# A nanobody against a Bacteroidota peptidoglycan-domain protein

An aspartate on one of the target's helices met three side chains of the starting nanobody, one from each CDR: an asparagine and two lysines. The target was a predicted peptidoglycan domain-containing protein from Bacteroidota, possibly a single domain of it. The structures here were modelled, and every effect on binding is a prediction drawn from them.

Target sequence: MANFTTAYNATMGHEGAHSDNPKDRGGETWKGVARNFHPSWSGWAIIDACKREKSFPANLKTNQALEQMVRMFYKKEFWNRLSLENIQDQSIANEMFDTAVNCGPAVAGQFLQRALNVLNRTGRDYPNLVVDGQIGPKTVTVLNVHRSPADVLKVLNILQGNRYIEICEARETQETFTSGWLKRVSLT

Starting nanobody, 122 residues: QVQLVETGGGLVQAGGSLRLSCAASGNIPSNADMGWYRQAPGKQRELVAAILKFGITLYADSVQGRFTISRDNAKNAVYLQMNSLTPEDTAVYFCNAFKMMLSRGVPIYSYWGQGTQVTVSS

The two are predicted to dock like this:
């Protein structure tokens, strides 16, 4: 079965970014967790304590309790939400986790279901799944016995790539993100 | 620790070319988005070019058509070919590896190199 730590490290790396740019809708962030979106997250108490030390923000990287809070957040909000522990193929689980972090877990679930639907040989192998983004036992079973996991992974990559293009093209609906996206990376 | 190492900077005459290289250590995720930023004296660091997952490239208007970003995933390296250089391109150039939560525009990680000086003389 797929391993969370392997997927987490593939997407998240070993170091984090702290940002507290007032122009950001999410407010203060640590490793992708934003205070304005997740104000009740218990990691904020640890971060607020770290702020009182002269070594801030460098002391965030070495705080083991904070790292456990971040891992618990990502496991709960992305990994568990998509039932990725029940997937056998680690490369597919890694791509699903990465897509969920980038695009949202519902989008990642829909992409898996769409990929499985286009690869069912017009219903011969299994009926079309409902594309609702909710990864249940039926979706997991179909994936784990799929005749071509490599093709499933290819379709997932194509769908994520198309999503990147859509974000770049949809300037009006993503103006805060697209217009500031790469410039905001320079500030972190 | 994690390191990005830039090479290829130096002094060049206006109209000349340079190729910057950035080698990423194995600790940087292979699916990281990569970019080049520059900082001239007294100015803020600005984006020059980025290459995203899936090979999508973005350029600052000031370098469009003159600079080319490319990536070698096997070597975990990113390159910036800089042609038709002008004195306004003089800056410290920094390699950056980063990941954003695209749906919310929130940074996850950002790794920076030490920078390499590019000086364009008239």

Numbering is sequential along each chain, not by an antibody scheme. Around that aspartate, target Asp98, CDR1 lay along the loop carrying Gly13 and CDR2 covered Tyr164, while CDR3 and the framework reached the target's C-terminal residues. Each trial altered the incumbent, the best design so far, and was compared with it.

## Trial 1: p.Ala50Pro + p.Leu58Asp

Both original CDR2 residues only grazed target Leu182. The predicted interaction with the target was essentially unaffected, and the incumbent stayed. Pro50 settled against Leu182, while Asp58 merely brushed target Thr178. Either both replacements were tolerated or their effects cancelled.

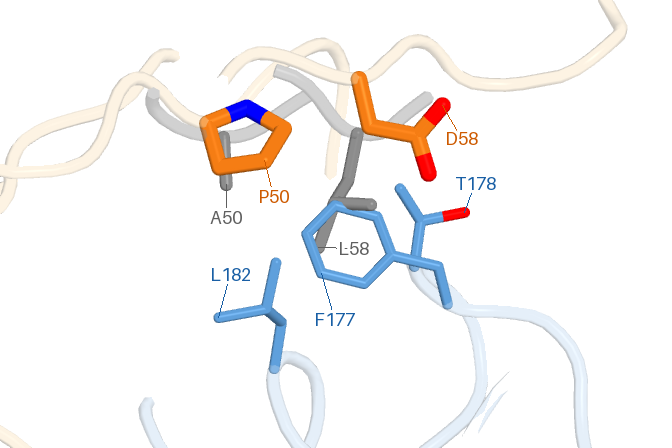
Close-up of p.Ala50Pro + p.Leu58Asp with target Phe177, Thr178 and Leu182; old side chains are gray, new ones orange and target residues blue. Each close-up shows one of several predicted models, with close polar atoms joined by dashes; the discussion ignores those that don't recur across predictions.

## Trial 2: p.Ser103Glu

Ser103 in CDR3 made a main-chain hydrogen bond with target Asn102 and rested against Cys103. The variant showed no real change in computed affinity and was set aside. Glutamate kept both contacts and added others, including a salt bridge to target Arg163. Burying its charge may have cost as much as the pairing returned.

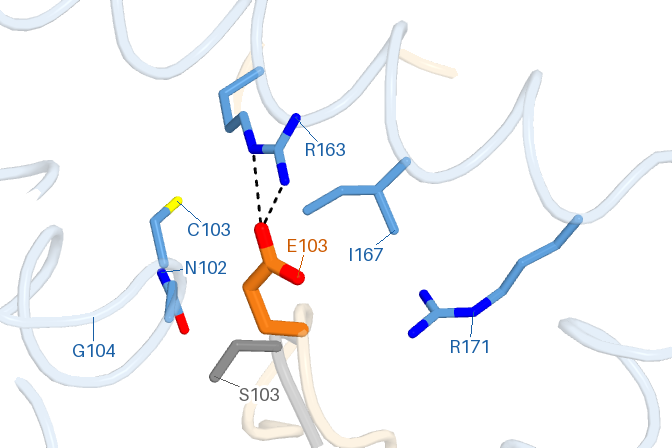
p.Ser103Glu with target Asn102, Cys103, Arg163 and Arg171.

## Trial 3: p.Ser103Ile

The same serine, beside target Asn102 and Cys103, became a branched hydrophobic residue. All told, this variant was predicted to bind no differently, and serine remained. Isoleucine also preserved the main-chain bond. With three such different side chains performing alike, the position probably contributed through its backbone.

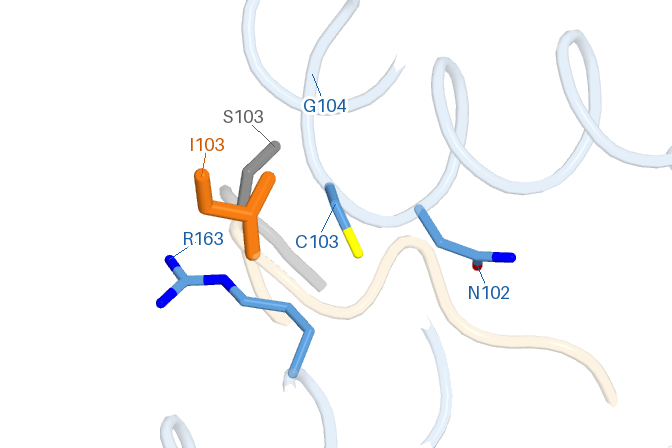
p.Ser103Ile with target Asn102, Cys103 and Arg163.

## Trial 4: p.Tyr109Thr + p.Ser110Arg

In CDR3, Tyr109 lay against target Met12, and Ser110 skimmed Ala17, Val185 and Thr188. Predicted affinity declined, and the pair was dropped. Neither new side chain found a firm contact, and binder Met100 and Leu102 left target Trp181. Losing the ring over Met12 was a plausible cause, though the arginine may have contributed.

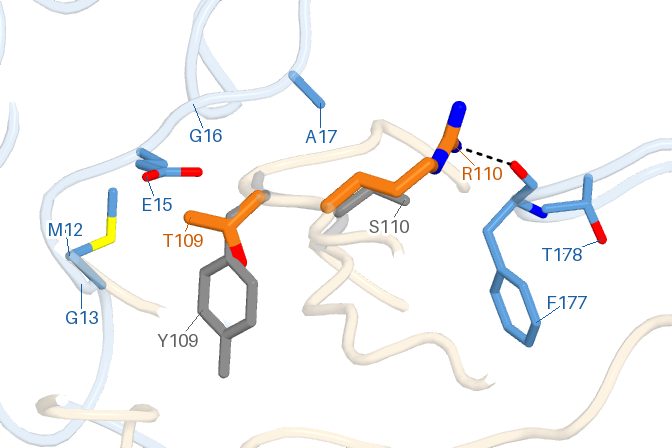
p.Tyr109Thr + p.Ser110Arg with target Met12, Gly16, Ala17 and Thr178.

## Trial 5: p.Lys53Val + p.Phe98Met

Lys53 in CDR2 formed salt bridges with target Glu95 and Asp98, hydrogen-bonded to Gln160 and leaned on Tyr164. Phe98 in CDR3 covered target Leu182 and Val185. The modelled complex showed impaired binding, so the incumbent stood. Val53 retained only Tyr164, and Met98 only Val185. Both the lost charge pairing and the reduced hydrophobic cover could have mattered.

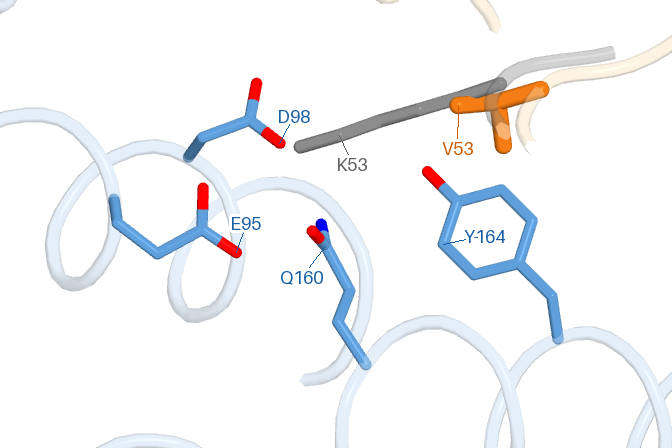
p.Lys53Val with target Glu95, Asp98, Gln160 and Tyr164.

## Trial 6: p.Lys53Leu + p.Leu102Val

Lys53, the partner of target Glu95 and Asp98, was now replaced together with CDR3 Leu102, which nestled among target Tyr164, Ile167, Phe177 and Trp181. This variant was expected to bind less tightly and was discarded. Leu53 kept only Tyr164. Val102 retained the backbone bond to target Asn102 but fell short of Phe177 and Trp181. Two setbacks without Lys53 suggested that its charge mattered, although neither isolated it.

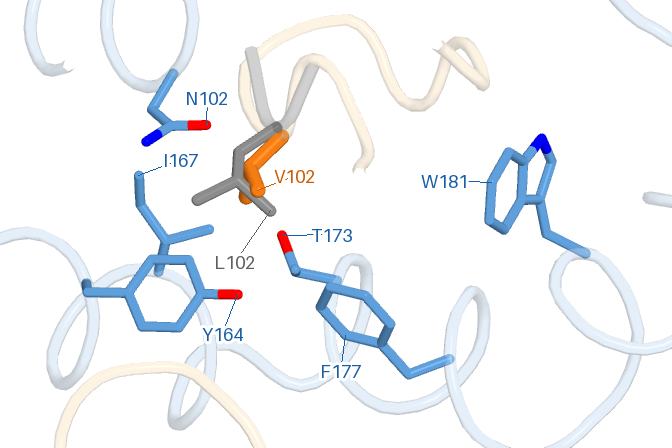
p.Leu102Val with target Asn102, Tyr164, Ile167, Phe177 and Trp181.

## Trial 7: p.Pro107Ile

Pro107 in CDR3 shared a backbone hydrogen bond with target Gly32. The predicted interaction benefited, and the variant became the incumbent. Isoleucine gave up that bond but contacted target Ala17, Arg184 and Val185, and framework Tyr37 and Trp112 also closed on Val185. A larger hydrophobic side chain bridging the target's early loop and last helix apparently outweighed a few contacts lost elsewhere in CDR3.

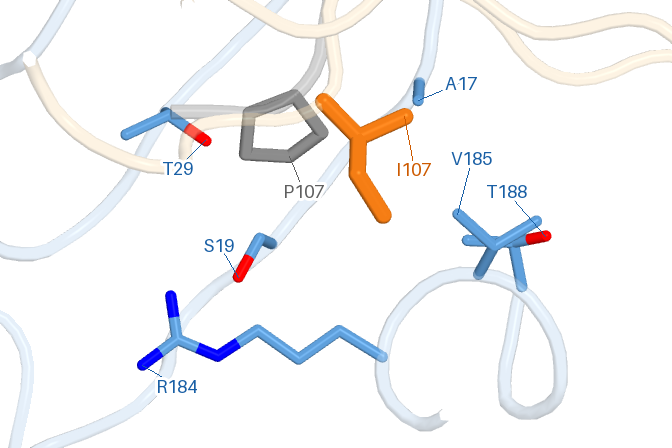
p.Pro107Ile with target Ala17, Arg184, Val185 and Thr188.

## Trial 8: p.Asp33Asn + p.Tyr111Glu

Asp33 in CDR1 hardly reached target Tyr164. Tyr111 in CDR3 lay against target Glu15 and hydrogen-bonded to the backbone there and at His14. The result was a loss in computed affinity, and neither replacement was kept. The nanobody shifted, and Asn33 had no stable partner. Glu111 found target Lys61 but lost the backbone bonds and sat near Glu15, where repulsion may have undermined it.

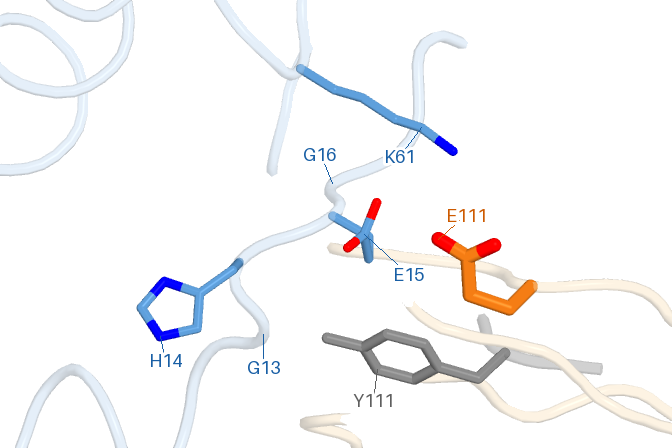
p.Tyr111Glu with target His14, Glu15 and Lys61.

## Trial 9: p.Lys99Tyr

Lys99 in CDR3 formed a salt bridge with target Asp98. The variant was predicted to bind far more weakly and was rejected. It could not be placed reliably, so new contacts could not be read. Tyrosine presumably removed a needed positive charge, and its ring may also have fitted poorly.

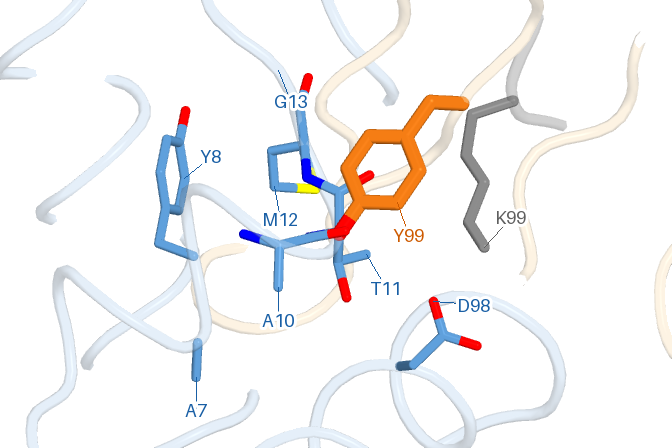
p.Lys99Tyr, overlaid on the incumbent's pose, with target Thr11, Met12 and Asp98.

## Trial 10: p.Leu58Lys + p.Gly105Glu

In the incumbent, Leu58 touched target Phe177 and Thr178, and the backbone of CDR3 Gly105 hydrogen-bonded to target Arg184. Predicted affinity held roughly steady, and the pair was not adopted. Lys58 paired with target Glu172 and touched Leu182, while Glu105 paired with Arg171 and Arg184. These salt bridges brought no net return, perhaps because of desolvation or the loss of glycine's flexibility.

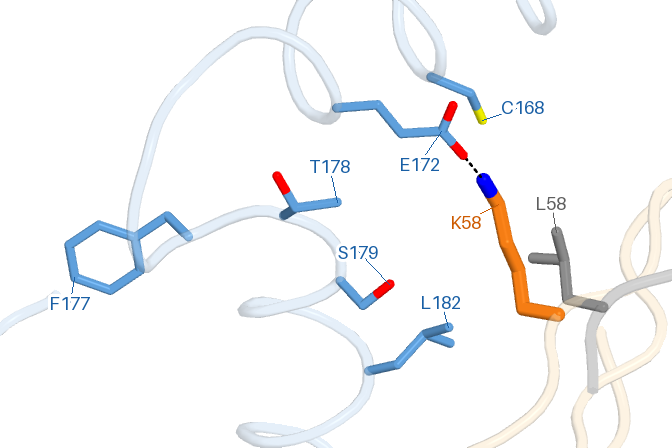
p.Leu58Lys with target Glu172, Phe177, Thr178 and Leu182.

## Trial 11: p.Lys99Arg + p.Ile107Pro

Lys99 paired with target Asp98, and Ile107 contacted Ala17, Arg184 and Val185. Binding was impaired in the model, and the incumbent stayed. Arg99 preserved the salt bridge and added a hydrogen bond to target Tyr164. Pro107 regained target Gly32 but let go of Val185. Undoing the earlier gain could have explained the result by itself, leaving the arginine's effect uncertain.

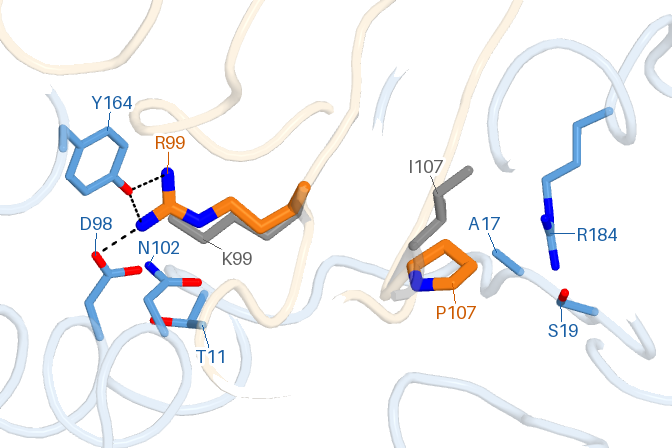
p.Lys99Arg + p.Ile107Pro with target Ala17, Asp98, Tyr164 and Arg184.

## Trial 12: p.Ala50Met

Ala50 in CDR2 made only glancing contact with target Leu182. The variant was expected to bind much less tightly and went no further. No dependable binding mode emerged. Since compact proline had been accommodated in trial 1, methionine was probably too long for the space.

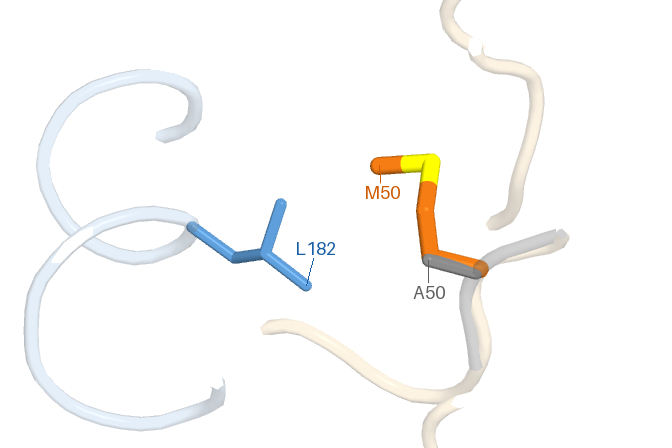
p.Ala50Met, overlaid on the incumbent's pose, with target Leu182.

## Trial 13: p.Leu58Lys + p.Tyr109Phe

Leu58 rested against target Phe177 and Thr178, and Tyr109 against Met12 and Gly13. The computed interaction benefited, and both replacements entered the new incumbent. Lys58 again engaged target Glu172 and Leu182, while Phe109 kept the tyrosine's contacts. CDR1 gained backbone bonds from Ser30 and Asn31 to target Ala10. Shedding the hydroxyl may have let the binder seat more closely, but neither replacement was tested alone, so the credit belonged to the pair.

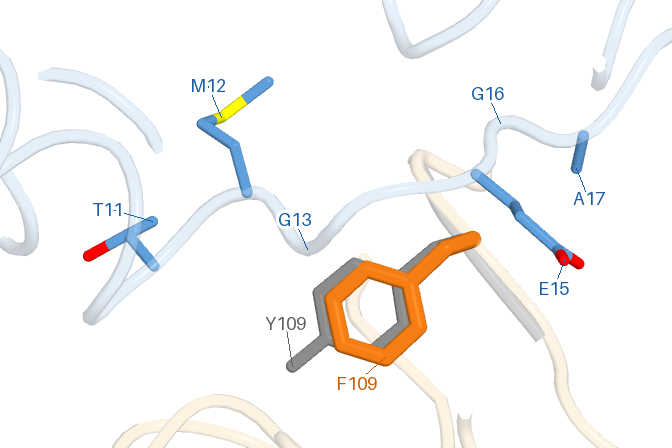
p.Tyr109Phe with target Thr11, Met12 and Gly13.

## Trial 14: p.Phe98Ile + p.Ile108Asp

Phe98 covered target Leu182 and Val185. Ile108, also in CDR3, lay against target Met12 and Lys31 and made a backbone bond with Ala17. The variant showed a large loss in predicted affinity and was dropped. Its placement was too uncertain to interpret. Shrinking one hydrophobic contact or putting a charge into the other could each have been responsible.

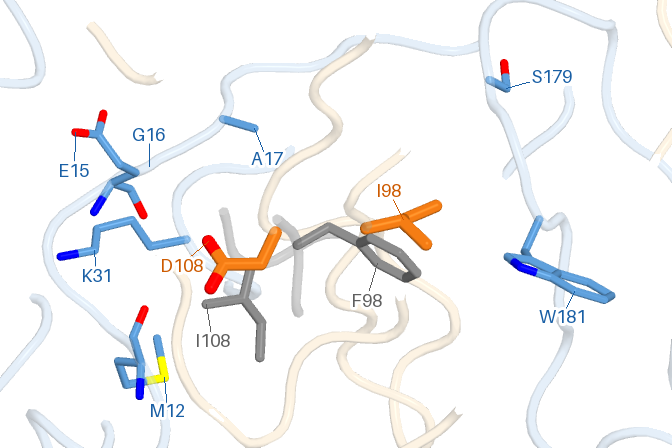
p.Phe98Ile + p.Ile108Asp with target Met12, Ala17, Lys31 and Trp181.

## Trial 15: p.Pro29Ala

Pro29 in CDR1 fitted against target Ala10, Thr11 and Gly13. Overall, the variant bound far more weakly in the model, and proline stayed. Alanine held no lasting contact, and binder Asn31 lost its grip on Ala10 and Thr11. The proline ring seemed to support its neighbor's interactions as well as its own.

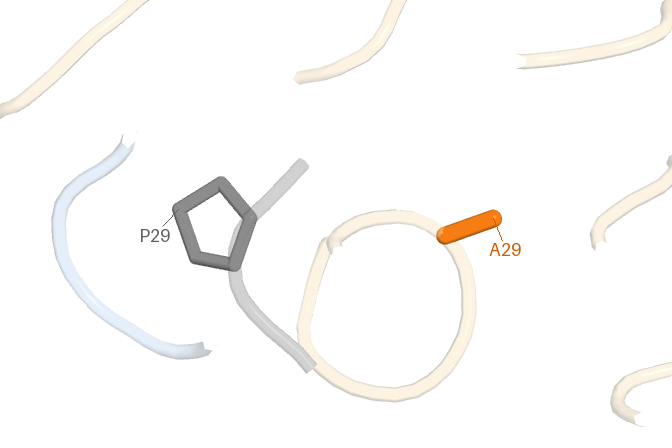
p.Pro29Ala, with the incumbent overlaid on the variant's pose and no target residue near enough to draw.

## Trial 16: p.Phe109Leu

Phe109 lay over target Met12 and Gly13. Predicted affinity declined steeply, and the ring was retained. The variant had no trustworthy docked position. Hydrophobicity alone was apparently insufficient: a flat aromatic face probably suited the exposed backbone at Gly13 better than a branched chain.

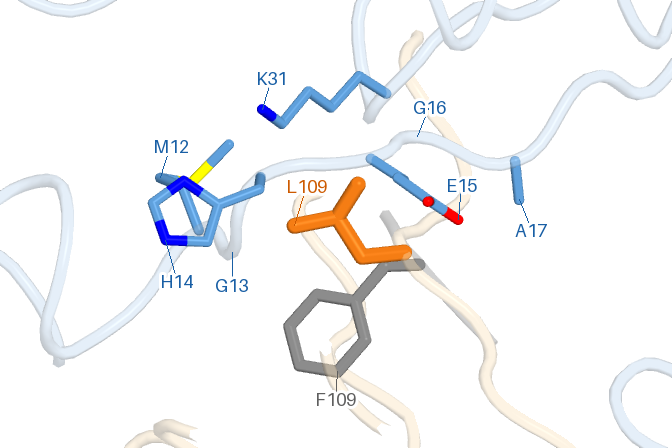
p.Phe109Leu, overlaid on the incumbent's pose, with target Met12, Gly13 and His14.

## Trial 17: p.Ile108Gln + p.Phe109Gln

These CDR3 neighbors shared target Met12, with Ile108 also meeting Lys31 and Ala17, and Phe109 meeting Gly13. The computed complex showed severely impaired binding, and the incumbent stood. The variant's orientation remained unresolved. Two flexible amides were probably poor cover for the methionine, although losing the ring might have been enough.

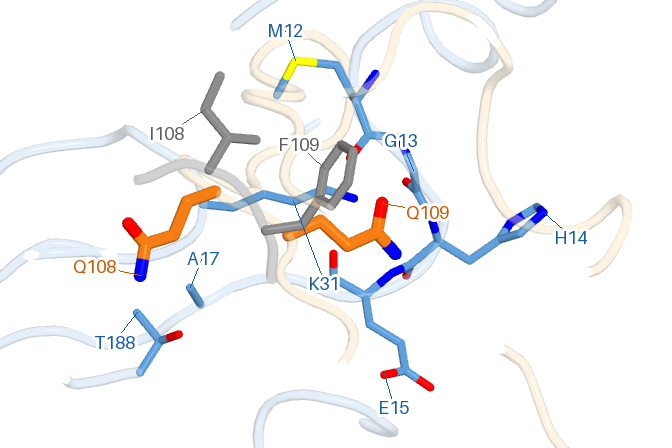
p.Ile108Gln + p.Phe109Gln, overlaid on the incumbent's pose, with target Met12, Gly13, Ala17 and Lys31.

## Trial 18: p.Pro29Ile

Pro29, against target Ala10, Thr11 and Gly13, was exchanged for a bulkier residue. The variant was expected to bind far less tightly and was not kept. The nanobody moved, Ile29 found no steady contact, and binder Ser30 and Asn31 lost their backbone bonds to Ala10. As both smaller and larger side chains fared badly, proline's shape and backbone restraint were the likely requirement.

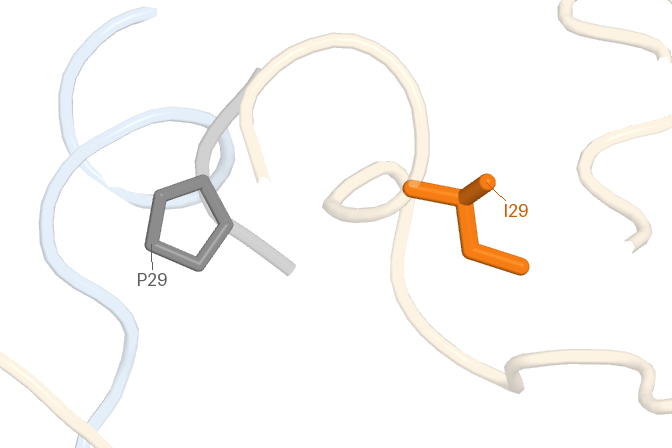
p.Pro29Ile, with the incumbent overlaid on the variant's pose and no target residue near enough to draw.

## The resulting design

The best design came from trial 13 and carried p.Leu58Lys + p.Pro107Ile + p.Tyr109Phe. It was predicted to bind far better than the start, with a confidently modelled interface.

Final sequence: QVQLVETGGGLVQAGGSLRLSCAASGNIPSNADMGWYRQAPGKQRELVAAILKFGITKYADSVQGRFTISRDNAKNAVYLQMNSLTPEDTAVYFCNAFKMMLSRGVIIFSYWGQGTQVTVSS

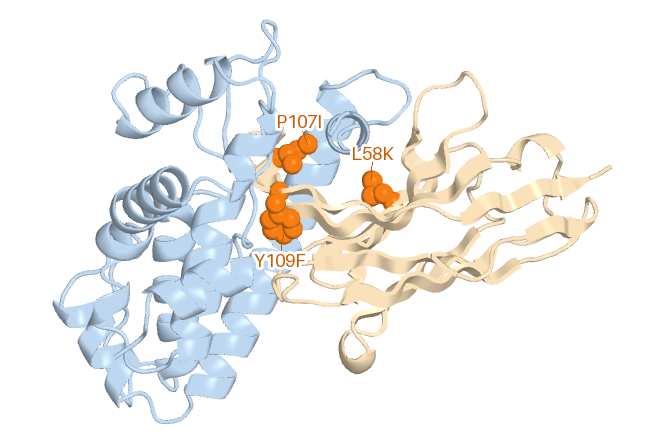
The whole final complex, with the target pale blue, the binder pale orange and side chains differing from the start as orange spheres.

## What this target wants from a binder

At the target's Ala10–Gly13 stretch, the predictions favored proline at binder position 29 and an aromatic ring at 109, with Ile108 probably helping to cover Met12. Opposite target Asp98 and Glu95, they favored positive side chains at 99 and, on less direct evidence, 53. Along the target's last helix, they favored isoleucine at 107 and a compact residue at 50. Phe98, Leu102 and Tyr111 of the binder looked worth keeping, although each was changed only in a pair. Lys58 suited target Glu172 without proving its separate value, and position 103 accepted varied side chains.

The models argued against replacing Pro29, removing the ring at 109, lengthening position 50, losing the binder's charges near target Asp98, or placing an acid beside target Glu15. Extra salt bridges did not by themselves ensure better predicted binding.